Engineer: The target is a response regulator from a Chloroflexota bacterium, possibly just one domain of it: MPTKKAFVVDDNRNSAEVLSKMLMMLDIEPLICLGPREAIQRLSGDLPDVILLDVNMPGISGLEVVRYIRRDPRIANLPVIIVSSDAQTIEVANAISAGANVFLPKPVNFENLELALKDALAP

The starting design is an 82-residue minibinder: MREALRRLRRSLDAGDRAGVFLLALLALRTGEPVSARPPRGREAELTDERVRSTRRFMRENGLDELLPEFERFVREYRRRQQ

Backbone model:
Amino acid sequence: MPTKKAFVVDDNRNSAEVLSKMLMMLDIEPLICLGPREAIQRLSGDLPDVILLDVNMPGISGLEVVRYIRRDPRIANLPVIIVSSDAQTIEVANAISAGANVFLPKPVNFENLELALKDALAP
Amino acid sequence: MREALRRLRRSLDAGDRAGVFLLALLALRTGEPVSARPPRGREAELTDERVRSTRRFMRENGLDELLPEFERFVREYRRRQQ
């Protein structure tokens, strides 16, 4: 039974680690990317089954990562879950319009993460 | 708000930018994740007609308190397109 893999993209390590622990409880192997540049670079290698992406990161925003993914035919169909809080409604809407699959509001709890993953990984 | 969210999913194509904003706003206020799966390559623009219909939907479904945030979205989105 192959283990699914997830990139967790967040410039805050503590936030990424909390989310990663929840993913491991769901038998999903996390890989933490502490920023959008690292995420983009790792997307040139082995791909995850899903990417969980914080919208508000310094420098390159989550929106730009979504656009990068959707522009590259090799990875254009990669499921993307946007994770964000109330202060970011406009950025979340823009990311969804650019092609993100699921929006998961903060604070993230285990049940809502499981629902978001089910939606993102569904055929 | 959950009832409004269900109605929105039935009545709007998730590719509508006004509808996507309202979905995101309702998800944030309810704490529930939402799927926004526009048909492949079909990203709708923010037209005056869609803004008006979304505003009407909000009034008809008891979402008047959210109108100021929706109007801010419309202004900000149009400013960024210039």
């Amino acid at each position: 039974m192959p283990t699914k893999k997830a990139f967790v993209v967040d410039d805050n390590r503590n936030s990424a680690e909390v989310l990663s622990k929840m993913l491991m409880m769901l038998d999903i192997e996390p890989l933490i990317c502490l920023g959008p540049r690292e995420a983009i670079q790792r997307l040139s290698g082995d791909l995850p089954d899903v990417i969980l992406l914080d919208v508000n990161m310094p420098g390159i925003s989550g929106l730009e990562v979504v656009r990068y993914i959707r522009r590259d035919p090799r990875i254009a169909n990669l499921p993307v879950i946007i994770v964000s809080s109330d202060a970011q409604t406009i950025e979340v809407a823009n990311a969804i319009s650019a092609g993100a699959n699921v929006f998961l509001p903060k604070p993230v709890n285990f049940e809502n993460l499981e629902l978001a993953l089910k939606d993102a990984l569904a055929p | 708000m959950r009832e409004a969210l269900r109605r929105l999913r039935r009545s709007l194509d998730a590719g509508d930018r006004a509808g996507v904003f309202l979905l995101a706003l309702l998800a944030l206020r309810t704490g529930e994740p939402v799927s926004a799966r526009p048909p492949r390559g079909r990203e709708a623009e923010l037209t005056d007609e869609r803004v008006r219909s979304t505003r009407r939907f909000m009034r008809e479904n008891g979402l008047d308190e959210l109108l100021p945030e929706f109007e801010r979205f419309v202004r900000e989105y149009r400013r960024r397109q210039q």

Where does it sit?

Analyst: Binder helix 2 lays Val20, Phe21, Leu25, Ala27 and Leu28 on a surface that includes target Thr89, Ile90, Ala93, Ile96 and Phe103. In the following loop, binder Val34 and Ala36 make backbone hydrogen bonds with target Phe103 and Asn101. Binder helix 4 reaches target Ile90 and Glu91. All structures and outcomes here are computed, and none is measured.

Engineer: Take L28A+E76Q. Binder Leu28 rests on target Ser85, Asp86, Thr89 and Phe103, and binder Glu76 on target Ile90.

Analyst: The calculation has no real preference, so the starting design stays. Ala28 keeps only target Asp86, while Gln76 still meets Ile90. Neither the leucine's bulk nor the glutamate's charge seems essential here, though their effects could cancel.

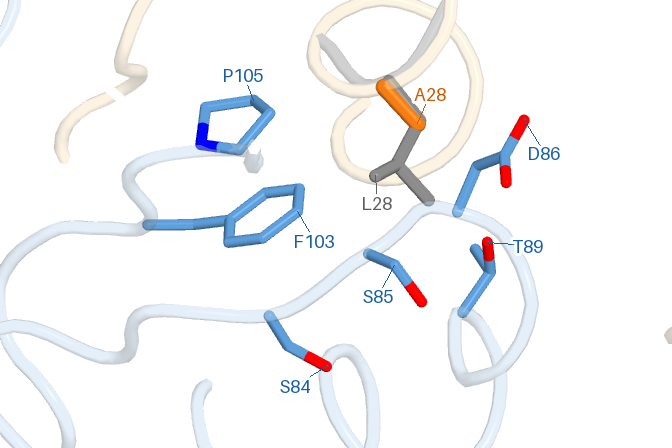
Close-up of L28A near target Ser85, Asp86, Thr89 and Phe103, with the old side chain gray, the new one orange and target residues blue. Throughout, dashed lines are the polar contacts of just the one model drawn; a bond that most other predictions lack is treated as absent in the text.

Engineer: What about E43H? Binder Glu43 is a loop residue with no steady target contact.

Analyst: Predicted binding is about the same, and the mutation is not kept. His43 finds no lasting partner either. The hydrogen bond from binder Ser35 to target Asp119 disappears, with little apparent net effect.

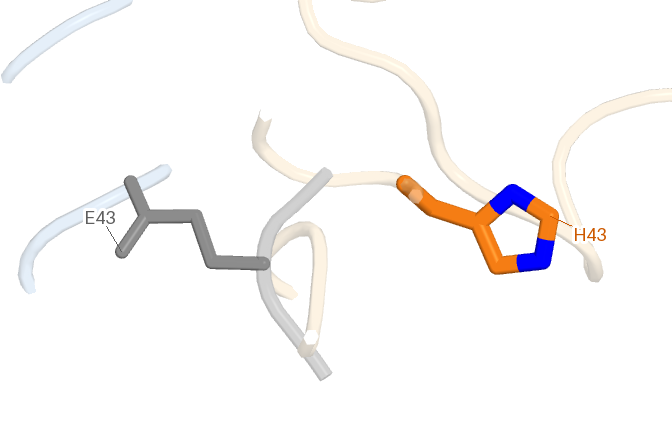
Close-up of E43H, with the old binder laid onto the new pose and no target residue near enough to draw.

Engineer: And L28I, at the leucine touching target Ser85, Asp86, Thr89 and Phe103?

Analyst: It is neither favored nor disfavored, so leucine stays. Ile28 holds those contacts except Ser85. Together with the alanine candidate, this suggests a position tolerant of different shapes in this pose.

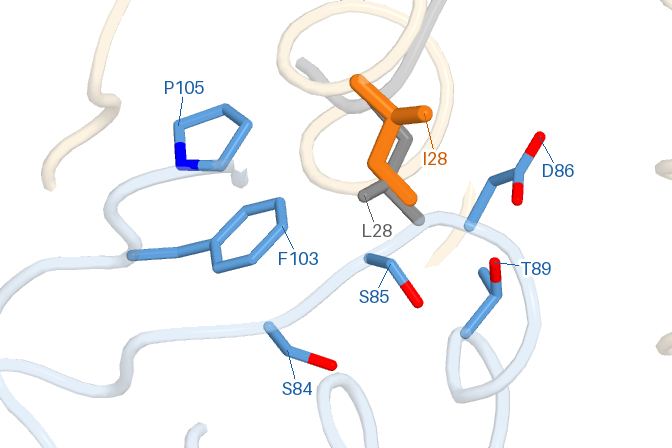
Close-up of L28I near target Ser85, Asp86, Thr89 and Phe103.

Engineer: R37A changes a binder loop arginine that has no stable contact with the target.

Analyst: The calculation disfavors it, and it is dropped. The candidate has no reliably predicted placement on the target, and the arginine's contacts don't explain why.

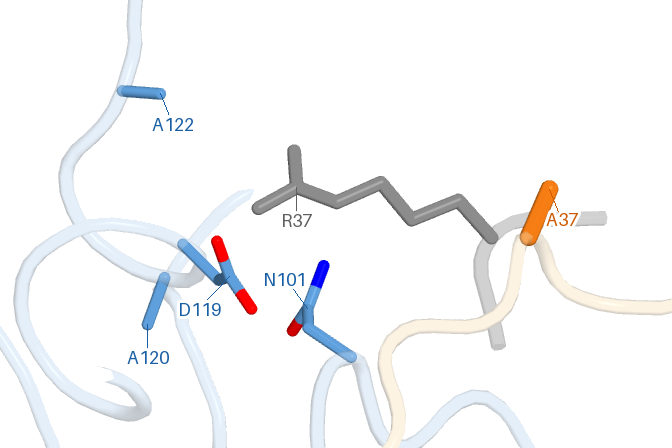
Close-up of R37A near target Asn101, Asp119, Ala120 and Ala122.

Engineer: Binder Ala27, in helix 2, lies against target Phe103. How does A27V fare?

Analyst: It is predicted to bind more weakly and is set aside. The binding arrangement becomes uncertain, perhaps because a branched side chain crowds the space beside the target's ring.

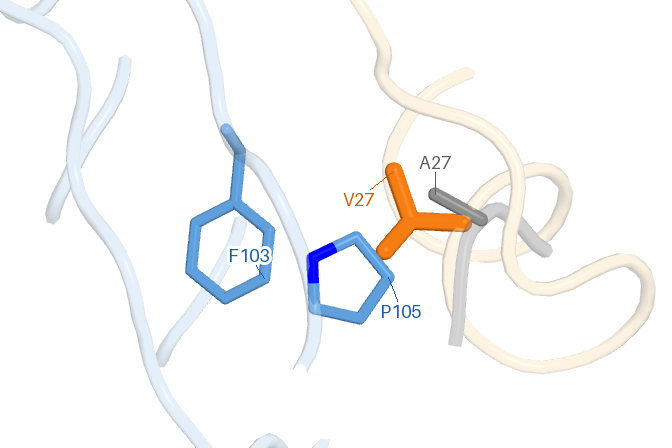
Close-up of A27V near target Phe103 and Pro105.

Engineer: Does A27F, putting a ring at that same contact with target Phe103, behave differently?

Analyst: It is also disfavored, again without a trustworthy pose. Both larger residues fare worse, so the starting arrangement probably has little room here. Alanine stays.

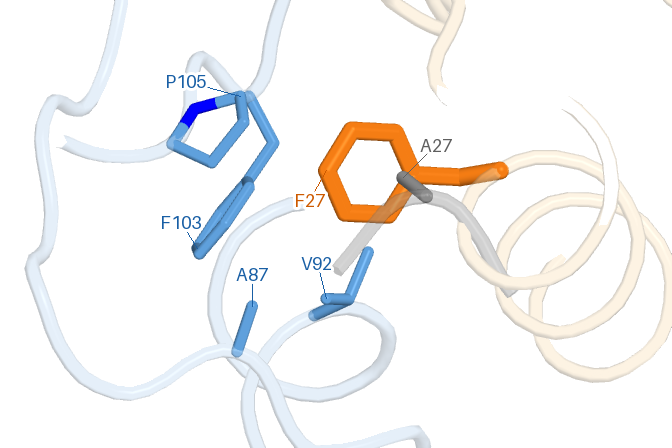
Close-up of A27F near target Ala87, Val92, Phe103 and Pro105.

Engineer: Next is P33Q. Binder Pro33, in the loop, touches target Leu104, Asn112 and Ala116.

Analyst: This candidate is predicted to bind far more tightly and becomes the best design so far. Gln33 lies against target Val102 and Leu115 and hydrogen-bonds to Asp119 and the backbone of Ala116. Its reach and its amide, which can donate hydrogen bonds as proline cannot, probably suit this partly polar patch.

The pose shifts too. Binder Arg17 and Ala24 meet target Ala93, and binder Leu28 gains target Val92. Binder Ala27 and Leu28 leave target Phe103, and binder Gly31 loses its backbone bond to target Asn112.

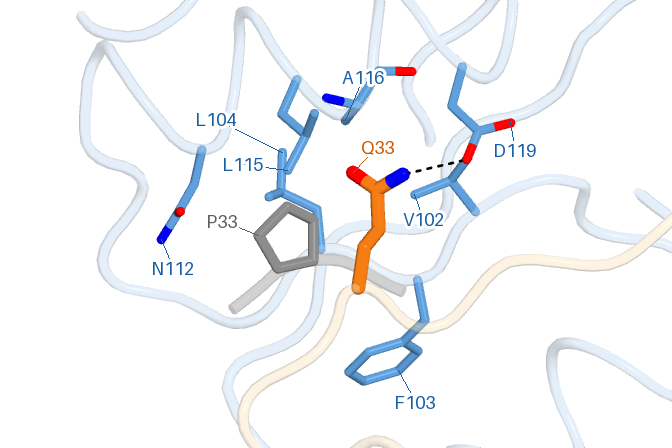
Close-up of P33Q near target Val102, Asn112, Leu115, Ala116 and Asp119.

Engineer: On that design, consider S35T+A36V. Binder Ser35 touches target Val102 and hydrogen-bonds to Asp119, while binder Ala36 pairs its backbone with target Asn101.

Analyst: The calculation strongly disfavors the pair, so neither is kept. Those contacts survive, with Thr35 also pressing on target Asp119 and Val36 reaching target Ile96, so lost contacts don't explain it. Branching may strain this closely fitted loop, but neither mutation can be singled out.

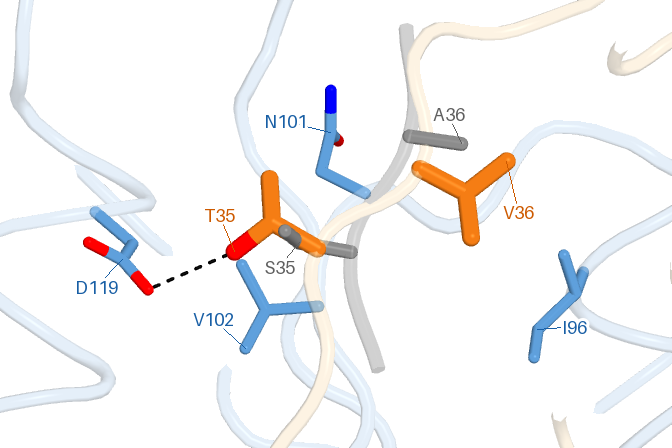
Close-up of S35T+A36V near target Ile96, Asn101, Val102 and Asp119.

Engineer: What happens with R40P? Binder Arg40, further along the loop, holds no steady target contact.

Analyst: It is favored and gives the new best design so far. Pro40 only grazes target Arg70, too little to explain the gain. Proline may steady the loop, or removing a positive charge near that arginine may help.

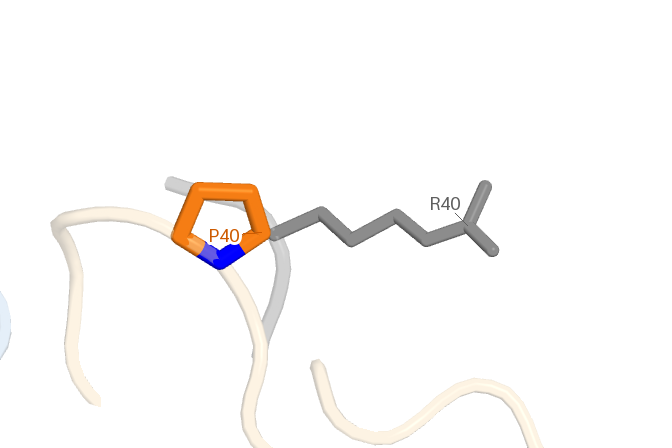
Close-up of R40P, with no target residue near enough to draw.

Engineer: S35R replaces the binder serine that touches target Val102 and bonds to Asp119.

Analyst: Predicted binding weakens, and serine stays. Arg35 lies against target Asp119 but loses both the hydrogen bond and Val102. Opposite charges alone don't ensure a salt bridge, and the site probably suits a small hydroxyl side chain.

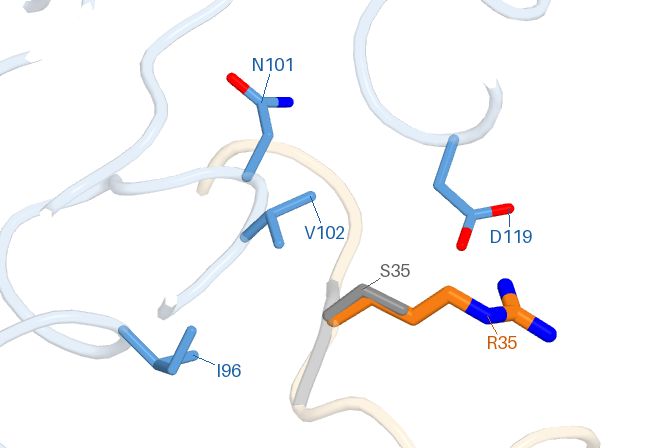
Close-up of S35R near target Ile96, Asn101, Val102 and Asp119.

Engineer: Then P39R+Y77A. Binder Pro39 just brushes target Arg70, and Tyr77, in binder helix 4, has no lasting target contact.

Analyst: The pair is predicted to bind more tightly, and both join the best design so far. Neither new residue engages the target steadily. Elsewhere, binder Pro40 gains target Ala76 and binder Glu43 gains target Arg67, while binder Arg17 loses its hydrogen bonds to target Asn94 and Ser97. The benefit may come from the loop settling differently, and it can't be assigned to either mutation.

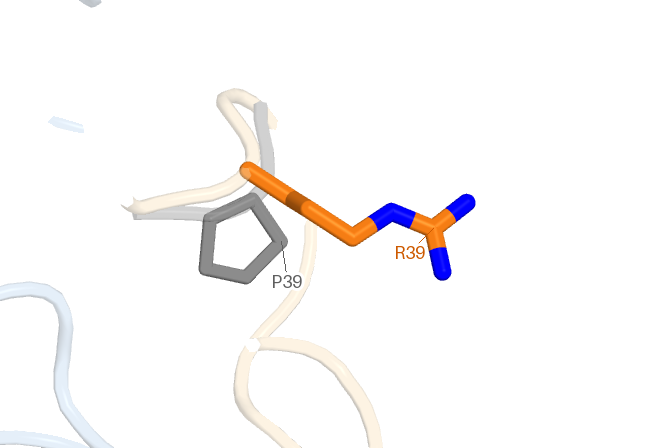
Close-up of P39R, with no target residue near enough to draw.

Engineer: How about Q33V+P38E? Binder Gln33 touches target Val102 and Leu115 and bonds to Ala116 and Asp119. Binder Pro38 rests on target Arg70, Gly99 and Asn101.

Analyst: Much weaker binding is predicted, and both are dropped. Val33 touches target Asn112 and Ala116 without the hydrogen bonds, and Glu38 has no steady partner. The pose moves, returning binder Ala27 to target Phe103 and taking binder Val34 off target Val92 and Ile96. Either mutation could contribute, since each removes a likely loop anchor.

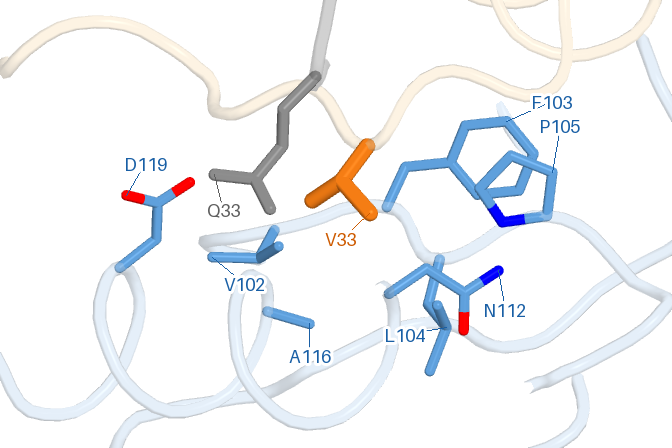
Close-up of Q33V near target Val102, Asn112, Ala116 and Asp119.

Engineer: Binder Phe73, in helix 4, sits against target Ile90. What does F73Q do?

Analyst: It is heavily disfavored by the calculation and not kept. Gln73 hardly reaches target Ile90, and binder Phe21 loses that residue too, although binder Arg17 regains a bond to target Asn94. A polar amide is probably a poor substitute for the ring in this hydrophobic cluster.

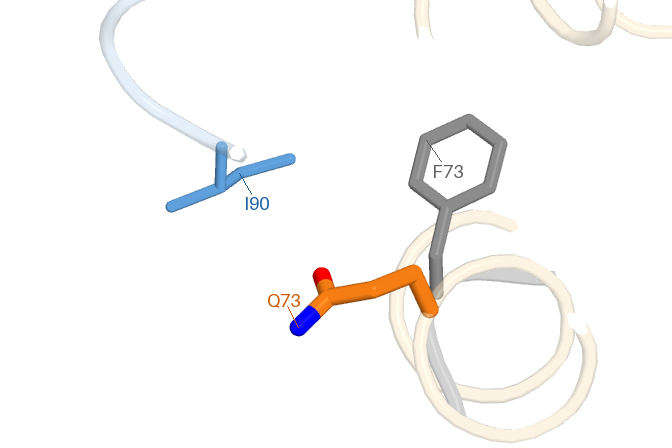
Close-up of F73Q near target Ile90.

Engineer: P38K changes only the binder proline lying on target Arg70, Gly99 and Asn101.

Analyst: It is predicted to bind more weakly, so proline stays. Lys38 keeps no steady contact. Binder Gln33 adds contacts with target Leu115 and Ala116, but binder Pro40 leaves target Ala76 and binder Gly41 loses its backbone bond to target Arg70. Glutamate also failed to engage here, which points to proline's compact, rigid shape more than to charge.

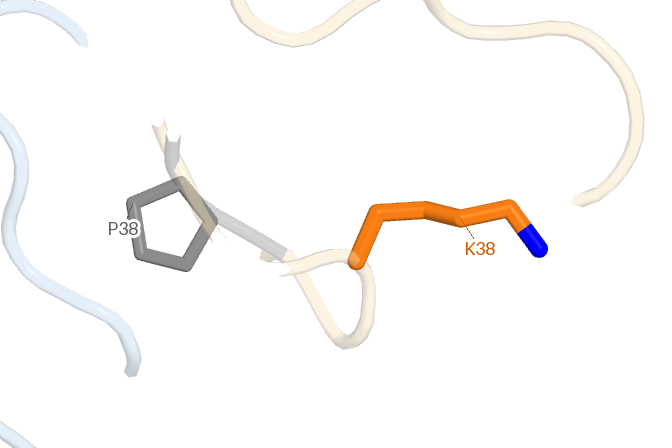
Close-up of P38K, with the old binder laid onto the new pose and no target residue near enough to draw.

Engineer: And R17M? Arg17, in binder helix 2, now only skims target Asn94 and Ser97.

Analyst: The calculation disfavors it, and arginine stays. Met17 settles on target Ala93 and Ser97, and binder Pro40 meets target Arg70. However, binder Glu43 loses target Arg67, and binder Ala44 loses its backbone bond to target Ser97. The added packing may come at the loop's expense.

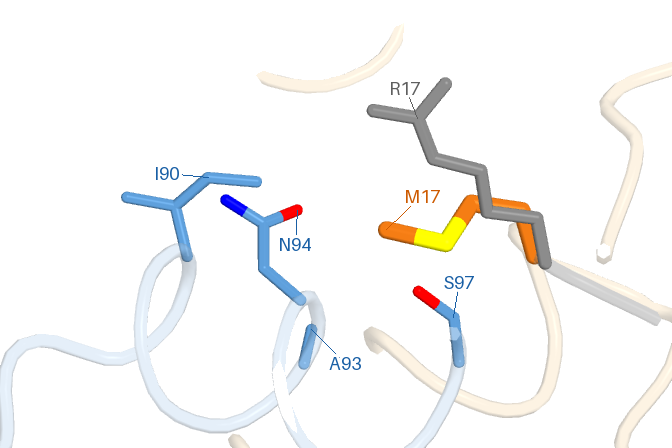
Close-up of R17M near target Ile90, Ala93, Asn94 and Ser97.

Engineer: Q33P restores proline where the binder's glutamine touches target Val102 and Leu115 and bonds to Ala116 and Asp119.

Analyst: Predicted binding is far weaker, so glutamine stays. Pro33 makes only glancing contact with target Asp119, and binder Ser35 packing there doesn't compensate. This isolates position 33 and supports the inference that glutamine's reach and hydrogen bonds matter.

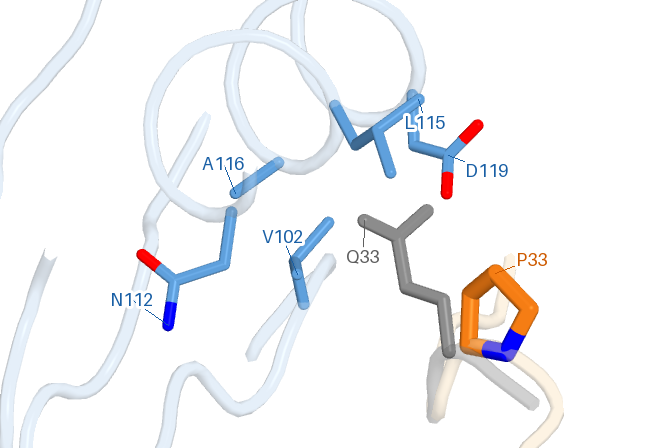
Close-up of Q33P near target Val102, Leu115, Ala116 and Asp119.

Engineer: What about F73I, at the binder ring resting on target Ile90?

Analyst: It is disfavored and dropped. Ile73 touches target Thr89 and Ile90, binder Glu76 meets Ile90, and binder Arg80 forms a salt bridge with target Glu91. Yet binder Phe21 loses target Thr89 and Ile90, and binder Glu43 loses target Arg67. Isoleucine costs less than glutamine, so hydrophobicity seems to help, but both displace Phe21 from Ile90, suggesting the ring supports that neighbor.

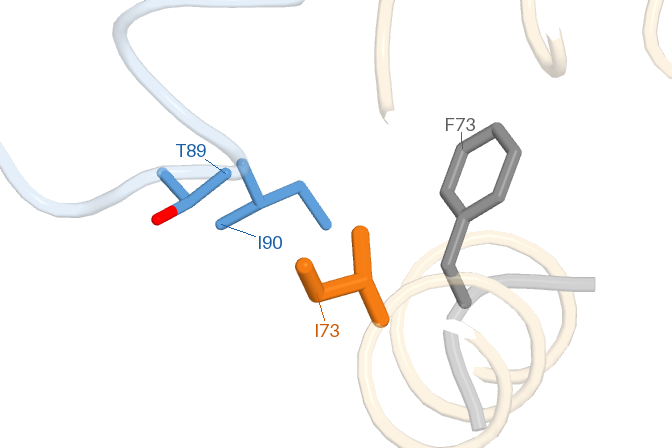
Close-up of F73I near target Thr89 and Ile90.

Engineer: Which design comes out best overall?

Analyst: The one carrying P33Q+P39R+R40P+Y77A, which has a confidently modelled interface and is predicted to bind far more tightly than the start: MREALRRLRRSLDAGDRAGVFLLALLALRTGEQVSARPRPGREAELTDERVRSTRRFMRENGLDELLPEFERFVREARRRQQ

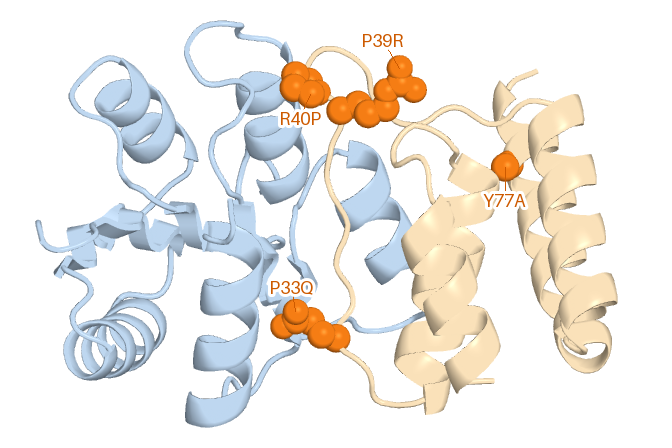
The whole final complex, with the target pale blue, the binder pale orange and side chains that differ from the start shown as orange spheres.

Engineer: So what does this target want from a binder?

Analyst: The predictions favor a hydrophobic face of binder Val20, Phe21, Ala24, Leu25 and Leu28 over target Thr89, Ile90, Val92, Ala93 and Ile96, with an aromatic ring at binder position 73 beside target Ile90.

In the binder's loop, they favor glutamine at 33 and a small serine at 35, both bonding to target Asp119, with the backbones of Val34 and Ala36 paired to target Phe103 and Asn101. Prolines suit 38 and 40. Beyond them, binder Gly41 and Ala44 make backbone bonds to target Arg70 and Ser97, and binder Glu43 forms a salt bridge with target Arg67.

They disfavor proline at binder position 33, arginine at 35, branching at 35 and 36 together, long charged residues at 38, methionine at 17 and loss of the ring at 73. In the starting pose, they also disfavor enlarging Ala27 or trimming Arg37, whose side chain bonds to the backbone of target Ala122 in the final design.